Exploring a minibinder's interface with a DinB-like protein

The target was a DinB-like domain-containing protein from Actinomycetota.

Target sequence: MSQTPAELLAAYKSNGKEFAEVAASIPAADLNKAMPGGEWPPAFVIHHMVDAELHFATRYLHILTSDKPTIINFAEEAYPDRTHYSQRSAAESIALYKSIHAVIENILENASESDWERKGVHFELGEIPMKQFFAKAVGHNAEHAQQLRDLMA

Starting binder sequence: MTIDEMLELARRLLGSDFAQPIRFLRRRLEAASEAGDEERVERLFRRFMRAFYDGSEEVLAAQ

Predicted complex (target, then binder):
Amino acid sequence: MSQTPAELLAAYKSNGKEFAEVAASIPAADLNKAMPGGEWPPAFVIHHMVDAELHFATRYLHILTSDKPTIINFAEEAYPDRTHYSQRSAAESIALYKSIHAVIENILENASESDWERKGVHFELGEIPMKQFFAKAVGHNAEHAQQLRDLMA
Amino acid sequence: MTIDEMLELARRLLGSDFAQPIRFLRRRLEAASEAGDEERVERLFRRFMRAFYDGSEEVLAAQ
């Protein structure tokens, strides 16, 4: 059963609010605590969400402004070391995350029905409609909020 | 489906730019299976696919 753009937007807003609230609730002493088994500490999850949402925002922007644009890979595993996650501020990342969400929500709330069917060319999956790119981002926000809750348990 | 088959389907549908959520899903599926709760394994996987993939029900029915 396919979700409507309105249903996806409602889920995106709810999931984004939940992630930001969970992230803000993490005590400072726990943010960069070393985790067993190479698991990301909470701060890394938070920084990852900023980087992911920046990449996702550019996908929507390019799909809306170009015909079948090439979608650049988000090589997420390289980011903690190459962009120095241990030196980034969780508070600044949470604030930026919320701002990126606000912009994405506004852009997509004003997208037409035909805009949602516009396609980008995913580097692995081929031609994908904007609706499917967004559905993946909606799920991504929910799962990382759950990851933070599990780390705090 | 086995947990490995579930995770492979998720990888094929979502792409490698979603590896972190799939790694987290694996941990949850394995924990449920170790607890003997195979109904929970199925529920967790279907919930994940519904959350991430538009049209997931059609894809899952074809498996």
């Amino acid at each position: 059963m396919s979700q409507t753009p309105a249903e996806l937007l409602a889920a995106y807003k709810s999931n984004g609010k939940e992630f930001a609230e969970v992230a803000a609730s993490i005590p400072a002493a726990d943010l960069n605590k070393a985790m067993p088994g190479g698991e990301w500490p909470p701060a890394f999850v938070i920084h990852h969400m900023v980087d992911a949402e920046l990449h996702f925002a550019t996908r929507y922007l390019h799909i809306l402004t170009s015909d079948k644009p090439t979608i650049i890979n988000f090589a997420e595993e390289a980011y903690p070391d190459r962009t120095h996650y241990s030196q980034r501020s969780a508070a600044e990342s949470i604030a930026l995350y919320k701002s990126i969400h606000a912009v994405i929500e506004n852009i997509l709330e004003n997208a037409s029905e035909s805009d949602w069917e516009r396609k980008g060319v995913h580097f692995e999956l081929g031609e994908i409609p904007m609706k499917q790119f967004f559905a993946k981002a909606v799920g991504h926000n929910a799962e990382h909020a759950q990851q933070l809750r599990d780390l705090m348990a | 489906m086995t947990i490995d088959e579930m995770l492979e389907l998720a990888r094929r549908l979502l792409g490698s730019d979603f590896a972190q959520p799939i790694r987290f899903l694996r941990r949850r599926l394995e924990a449920a299976s170790e607890a003997g709760d195979e109904e929970r394994v199925e529920r967790l996987f279907r919930r994940f696919m519904r959350a991430f993939y538009d049209g997931s029900e059609e894809v899952l029915a074809a498996q």

All structures here were modeled, and the effects on binding are estimates that no experiment has tested.

The first candidate carried the binder mutations A19S/F52M. A19, in helix 2, had hydrogen-bonded to target E76 through its backbone, while F52, in helix 3, lay against target K136, G139, H140 and E143. Predicted binding was improved. S19 added hydrogen bonds to target E76 and E77, and M52 kept the packing except at K136. A hydroxyl suits acidic neighbors and methionine is flexible, so either could have helped. This candidate became the reference, the best design so far, on which further mutations were made.

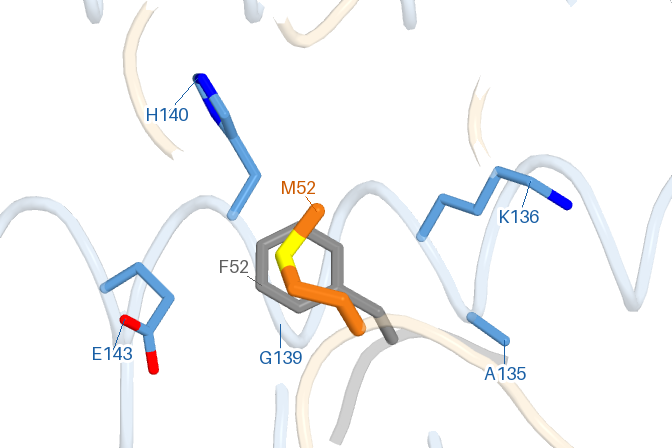
F52M beside target K136, G139, H140 and E143, with the old side chain gray, the new one orange and target residues blue. Throughout, dashed lines are the polar contacts of just the one model drawn; the text follows the consensus of the predictions, so the two can differ.

Next came Q20E/G55E. Q20 had rested on target W40 and E76 and hydrogen-bonded to E76 and E77, whereas the loop residue G55 only grazed target M1. Predicted binding was sharply reduced, and the binder could not be placed reliably. Losing a side-chain hydrogen-bond donor beside two glutamates may have been costly, although G55E could also have been responsible.

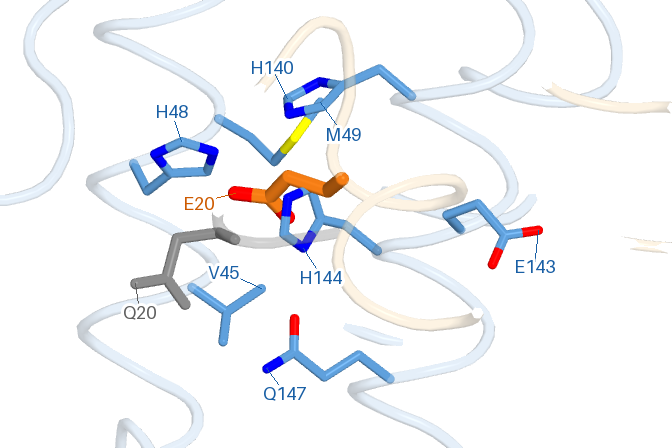
Q20E laid onto the reference pose, near target H48, H140, E143 and H144.

F18L/R27Q changed a loop phenylalanine that touched target F56, K136 and H140, and a helix 2 arginine that formed a salt bridge with target E39. The pair greatly reduced predicted binding. L18 no longer reached F56, and Q27 made only a hydrogen bond to E39. Both aromatic packing and a charge pair were gone, and either loss might have mattered.

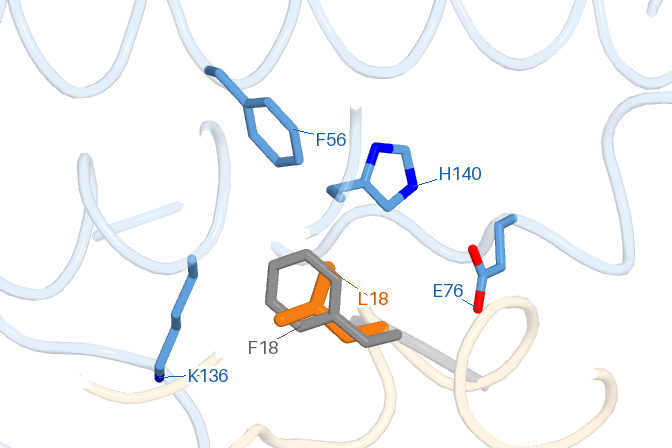
F18L with target F56, E76, K136 and H140.

With P21L/A51R, the mutations fell on a helix 2 proline lying against target H140 and H144, and a helix 3 alanine that scarcely met target A135, G139 and E143. The result was improved predicted binding. L21 kept both histidines and also reached E143, while R51 packed against that glutamate and formed a salt bridge with it. The longer side chains probably made fuller use of this target helix. Both were carried forward in the new reference.

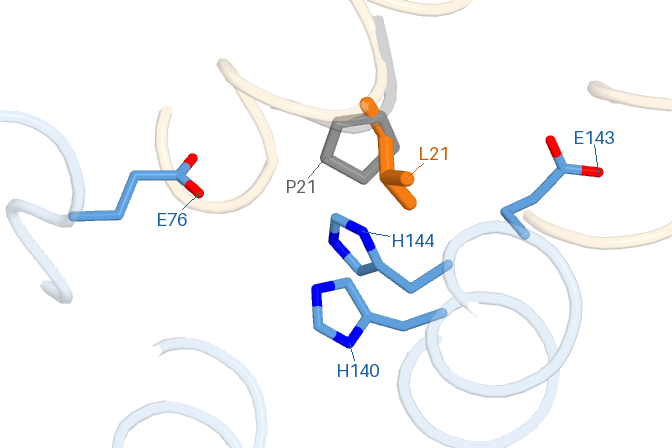
P21L with target E76, H140, E143 and H144.

G15Y/R28H followed. G15, in the loop before helix 2, had only brushed target E124 and L125, and R28 had paired with target E143. Predicted binding was reduced by a wide margin. Y15 packed against E124 and hydrogen-bonded to it, but binder S16 lost its backbone bond there, and H28 lay against target D150 with no salt bridge. Tyrosine may have distorted the loop, or the mostly neutral histidine may have been a poor partner for an acidic surface.

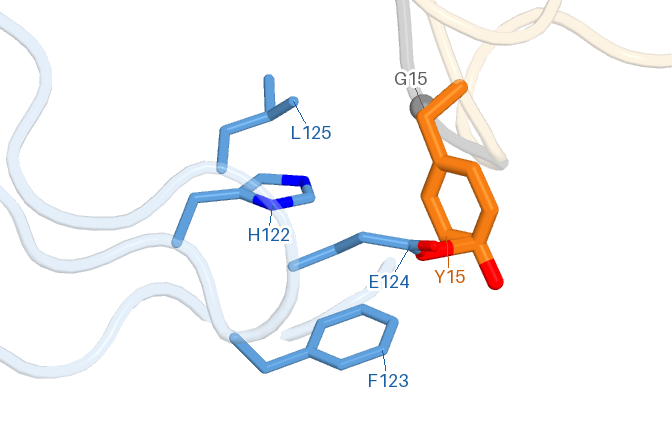
G15Y beside target H122, F123, E124 and L125.

The candidate D17E/M52F lengthened a loop aspartate and restored the original phenylalanine. D17 had formed a salt bridge with target R59 and hydrogen bonds with H122 and the backbone of F74, and M52 had touched target G139, H140 and E143. Here predicted binding was heavily reduced. E17 kept its partners and F52 regained target K136, but binder F18 lost target F56. One of the larger side chains may have shifted the loop.

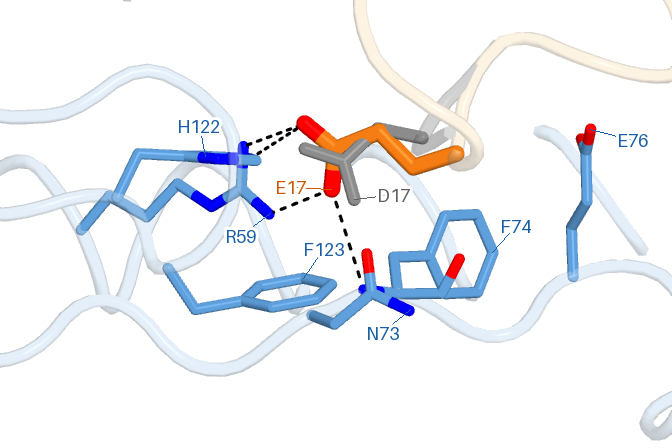
D17E among target R59, F74, H122 and F123.

D17E was then paired differently, as D17E/F24Y. D17 had the same partners as before, and F24, in helix 2, had lain across target Q146, Q147 and D150. Predicted binding was essentially unchanged, and the reference stayed. E17 again preserved its bonds, while Y24 exchanged the Q146 contact for a hydrogen bond to D150. Unless Y24 masked a penalty, glutamate was tolerated, which pointed to M52F as the likelier cause of the previous loss.

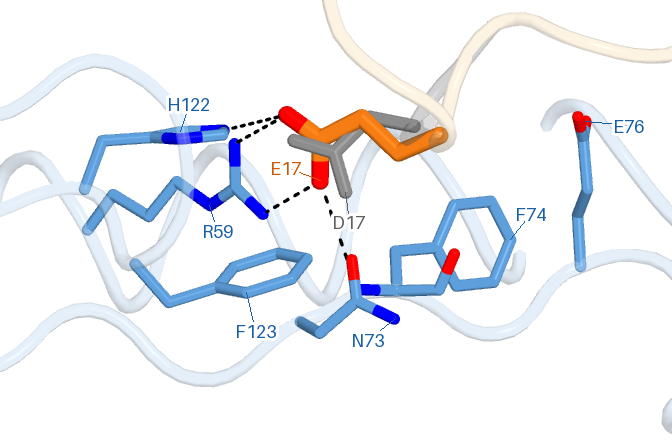
D17E with target R59, N73, F74 and H122.

F18L/F48V shrank two phenylalanines. F18 had packed against target F56, K136 and H140, with a backbone bond to E76, and F48, in helix 3, had touched target E143. This reduced predicted binding. L18 again fell short of F56 and also lost the E76 bond. V48 still touched E143, but binder R51 and M52 stopped packing there, suggesting that both parts of the interface had loosened.

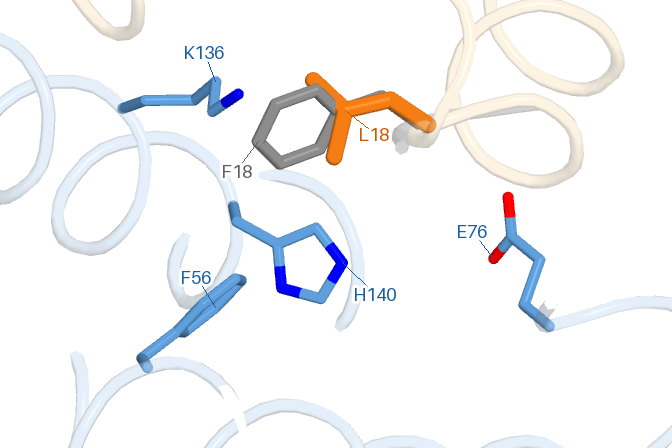
F18L surrounded by target F56, E76, K136 and H140.

In L14N/F24I, a loop leucine resting on target K136 became polar, and the ring spanning target Q146, Q147 and D150 became a branched chain. Predicted binding remained about the same, so neither mutation was kept. N14 hydrogen-bonded to K136, and I24 retained only Q147. The new bond may have offset the lost packing, or neither position was very demanding.

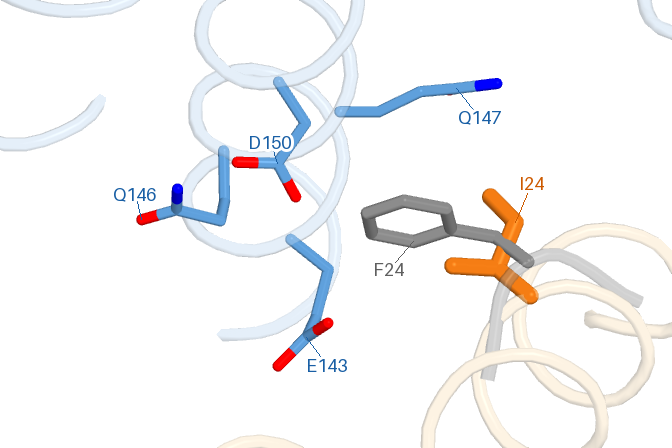
F24I facing target E143, Q146, Q147 and D150.

Y53N/E57R lay toward the binder's C-terminus. Y53 had made only glancing contact with target K136, and E57, in helix 4, had hydrogen-bonded to the backbone of target M1. A reduction in predicted binding followed. Neither new residue held a steady contact, and binder D54 lost its hydrogen bond to target S2. The hold on the target's N-terminus may have weakened.

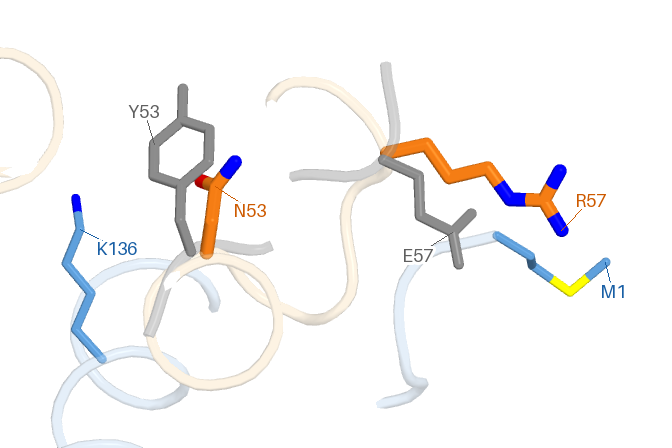
E57R and Y53N with target M1 and K136.

F18Y/R28K added a hydroxyl to the ring that met target F56, K136 and H140, and replaced the arginine paired with target E143. Predicted binding was largely unchanged, leaving the reference in place. Y18 kept all three packing partners, though not the backbone bond to E76, and K28 formed a salt bridge with target D150 instead. Preserving an aromatic ring and a positive charge appeared to be sufficient.

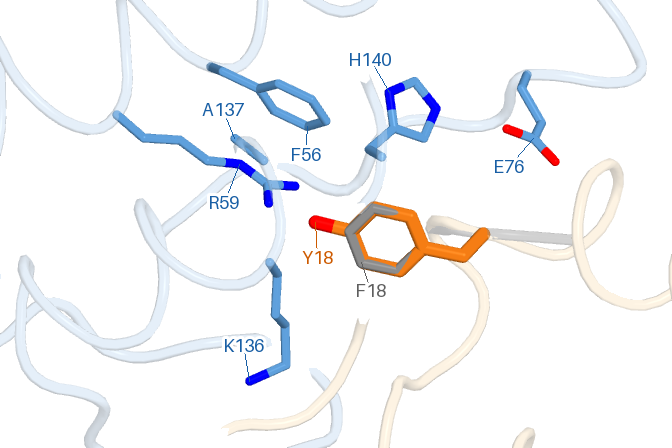
F18Y among target F56, R59, K136 and H140.

Then came S16M/R51Y. The loop residue S16 had hydrogen-bonded to target N73 and E124, and R51 had formed its salt bridge with target E143. The candidate showed greatly reduced predicted binding. M16 packed against the same partners but kept only the backbone bond to E124, while Y51 lay on target A142 and E143. Packing was apparently a poor substitute for polar bonds at one or both sites.

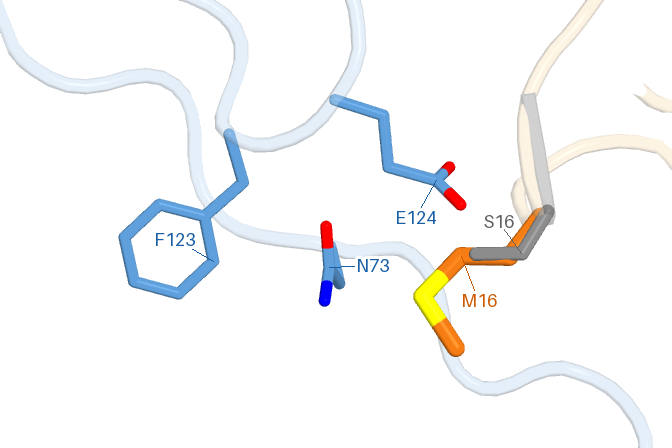
S16M next to target N73, F123 and E124.

R23A/R27E replaced two helix 2 arginines, which had formed salt bridges with target E77 and E39, respectively. Predicted binding was severely reduced, and no dependable pose emerged. Alanine could not pair with E77, and glutamate would be expected to repel E39. The binder had probably lost charge complementarity, though the share of each mutation was unresolved.

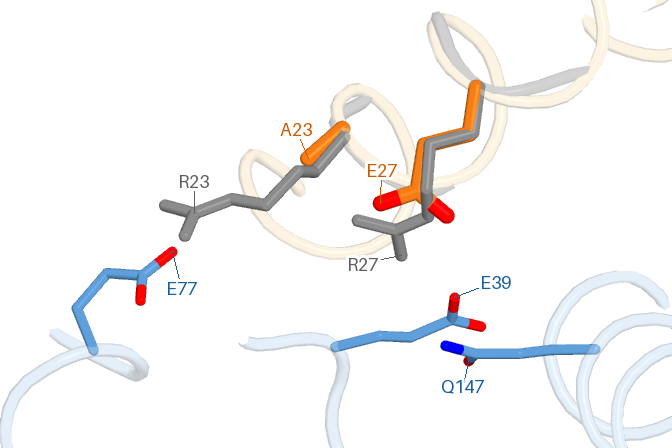
R27E and R23A laid onto the reference pose, with target E39, E77 and Q147.

S16A/F48L removed the hydroxyl that bonded to target N73 and E124, and the ring that touched target E143. Predicted binding was reduced. A16 retained just its backbone bond to E124, and L48 still met E143. Salt bridges appeared from binder R11 to target E124 and from binder R28 to target D150, but seemingly did not make up for the missing hydroxyl or ring.

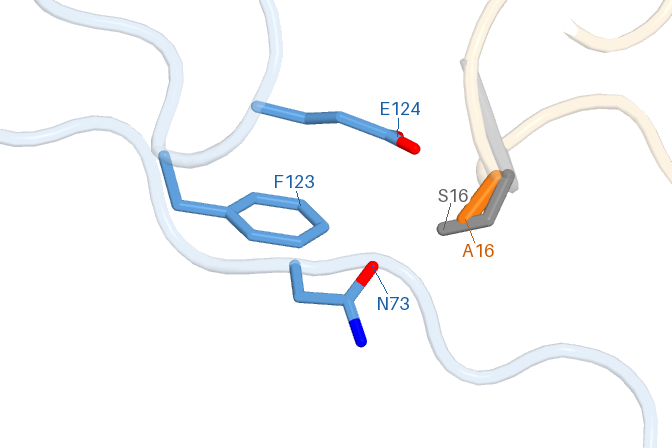
S16A with target N73, F123 and E124.

In L13E/S19N, the mutated residues were a helix 1 leucine at the fringe of target L125 and K136, and the serine bonded to target E76 and E77. These mutations reduced predicted binding. E13 remained marginal to the interface, and N19 kept only the backbone bond to E76. The lost hydroxyl bonds offered the more direct explanation, although E13 might have disturbed the binder's own fold.

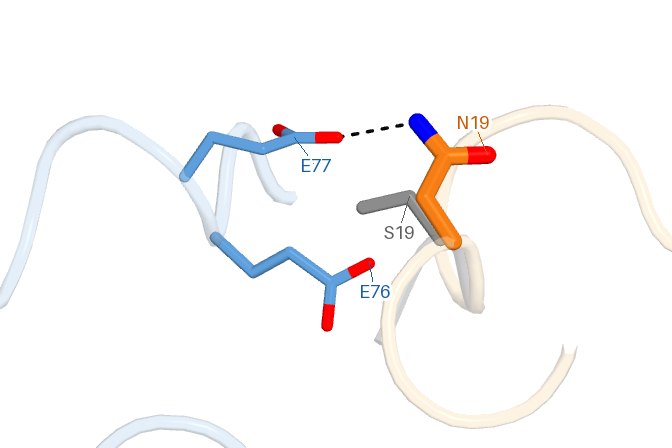
S19N beside target E76 and E77.

S19T/M49L revisited the serine bonded to target E76 and E77, along with a helix 3 methionine that had no lasting target contact. There was no appreciable change in predicted binding, and the reference was retained. T19 reproduced the serine's bonds, and L49 likewise made no steady contact. That supported the idea that position 19 benefited from a small hydroxyl side chain.

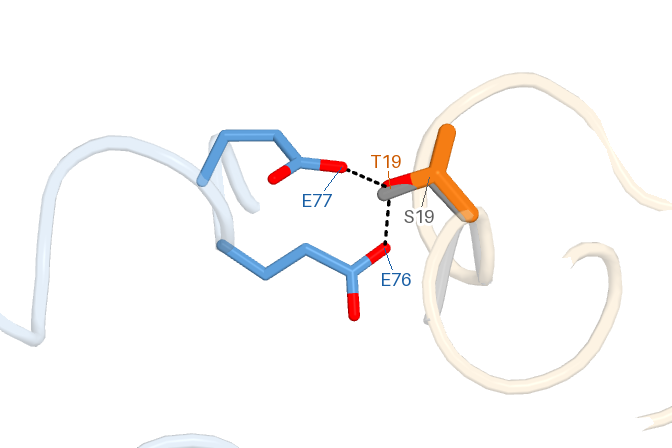
S19T beside target E76 and E77.

Q20K/F48E put charges in place of the glutamine that met target W40, E76 and E77, and the phenylalanine on target E143. Predicted binding was strongly reduced, and the models gave no trustworthy placement. E48 may have repelled E143. Since candidates with either charge at position 20 had lost the pose, glutamine's particular fit might also have mattered, but neither mutation was tried alone.

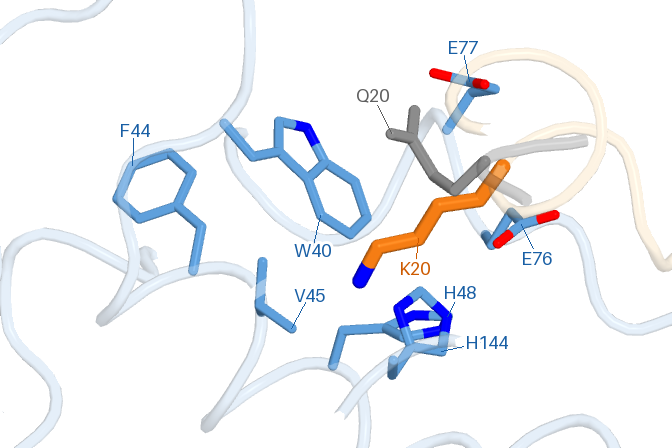
Q20K laid onto the reference pose, near target W40, H48, E76 and E77.

The best design overall was therefore A19S/P21L/A51R/F52M. Its predicted binding was greatly improved over the start, and its interface was modeled with confidence.

Final binder sequence: MTIDEMLELARRLLGSDFSQLIRFLRRRLEAASEAGDEERVERLFRRFMRRMYDGSEEVLAAQ

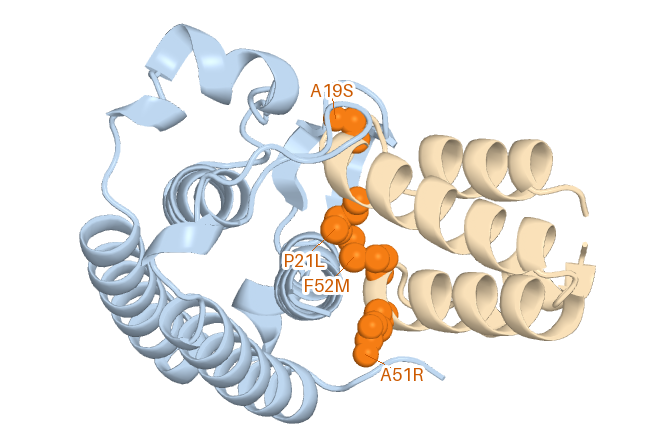
The final complex, with the target pale blue, the binder pale orange and the side chains that differ from the start as orange spheres.

Because mutations came in pairs, the preferences at single positions remained inferences. In the binder's loop, the predictions favored serine at 16 for target N73 and E124, an acid at 17 for target R59 and H122, and an aromatic ring at 18 to reach target F56. Around target E76 and E77, they favored serine or threonine at 19 and glutamine at 20.

The target's acidic E77, E39 and E143 were best matched by positive charges at binder positions 23, 27, 28 and 51, with lysine at 28 able to use D150 instead. Along the target helix bearing H140 and E143, the predictions favored leucine at 21, phenylalanine at 48 and methionine at 52. Binder D54 and E57 held the target's N-terminus, while positions 14, 24 and 49 seemed more tolerant. The models argued against adding acids opposite the target's glutamates, putting a charge at 20, shrinking the rings at 18 and 48, or trading salt bridges and hydroxyl bonds for bulk.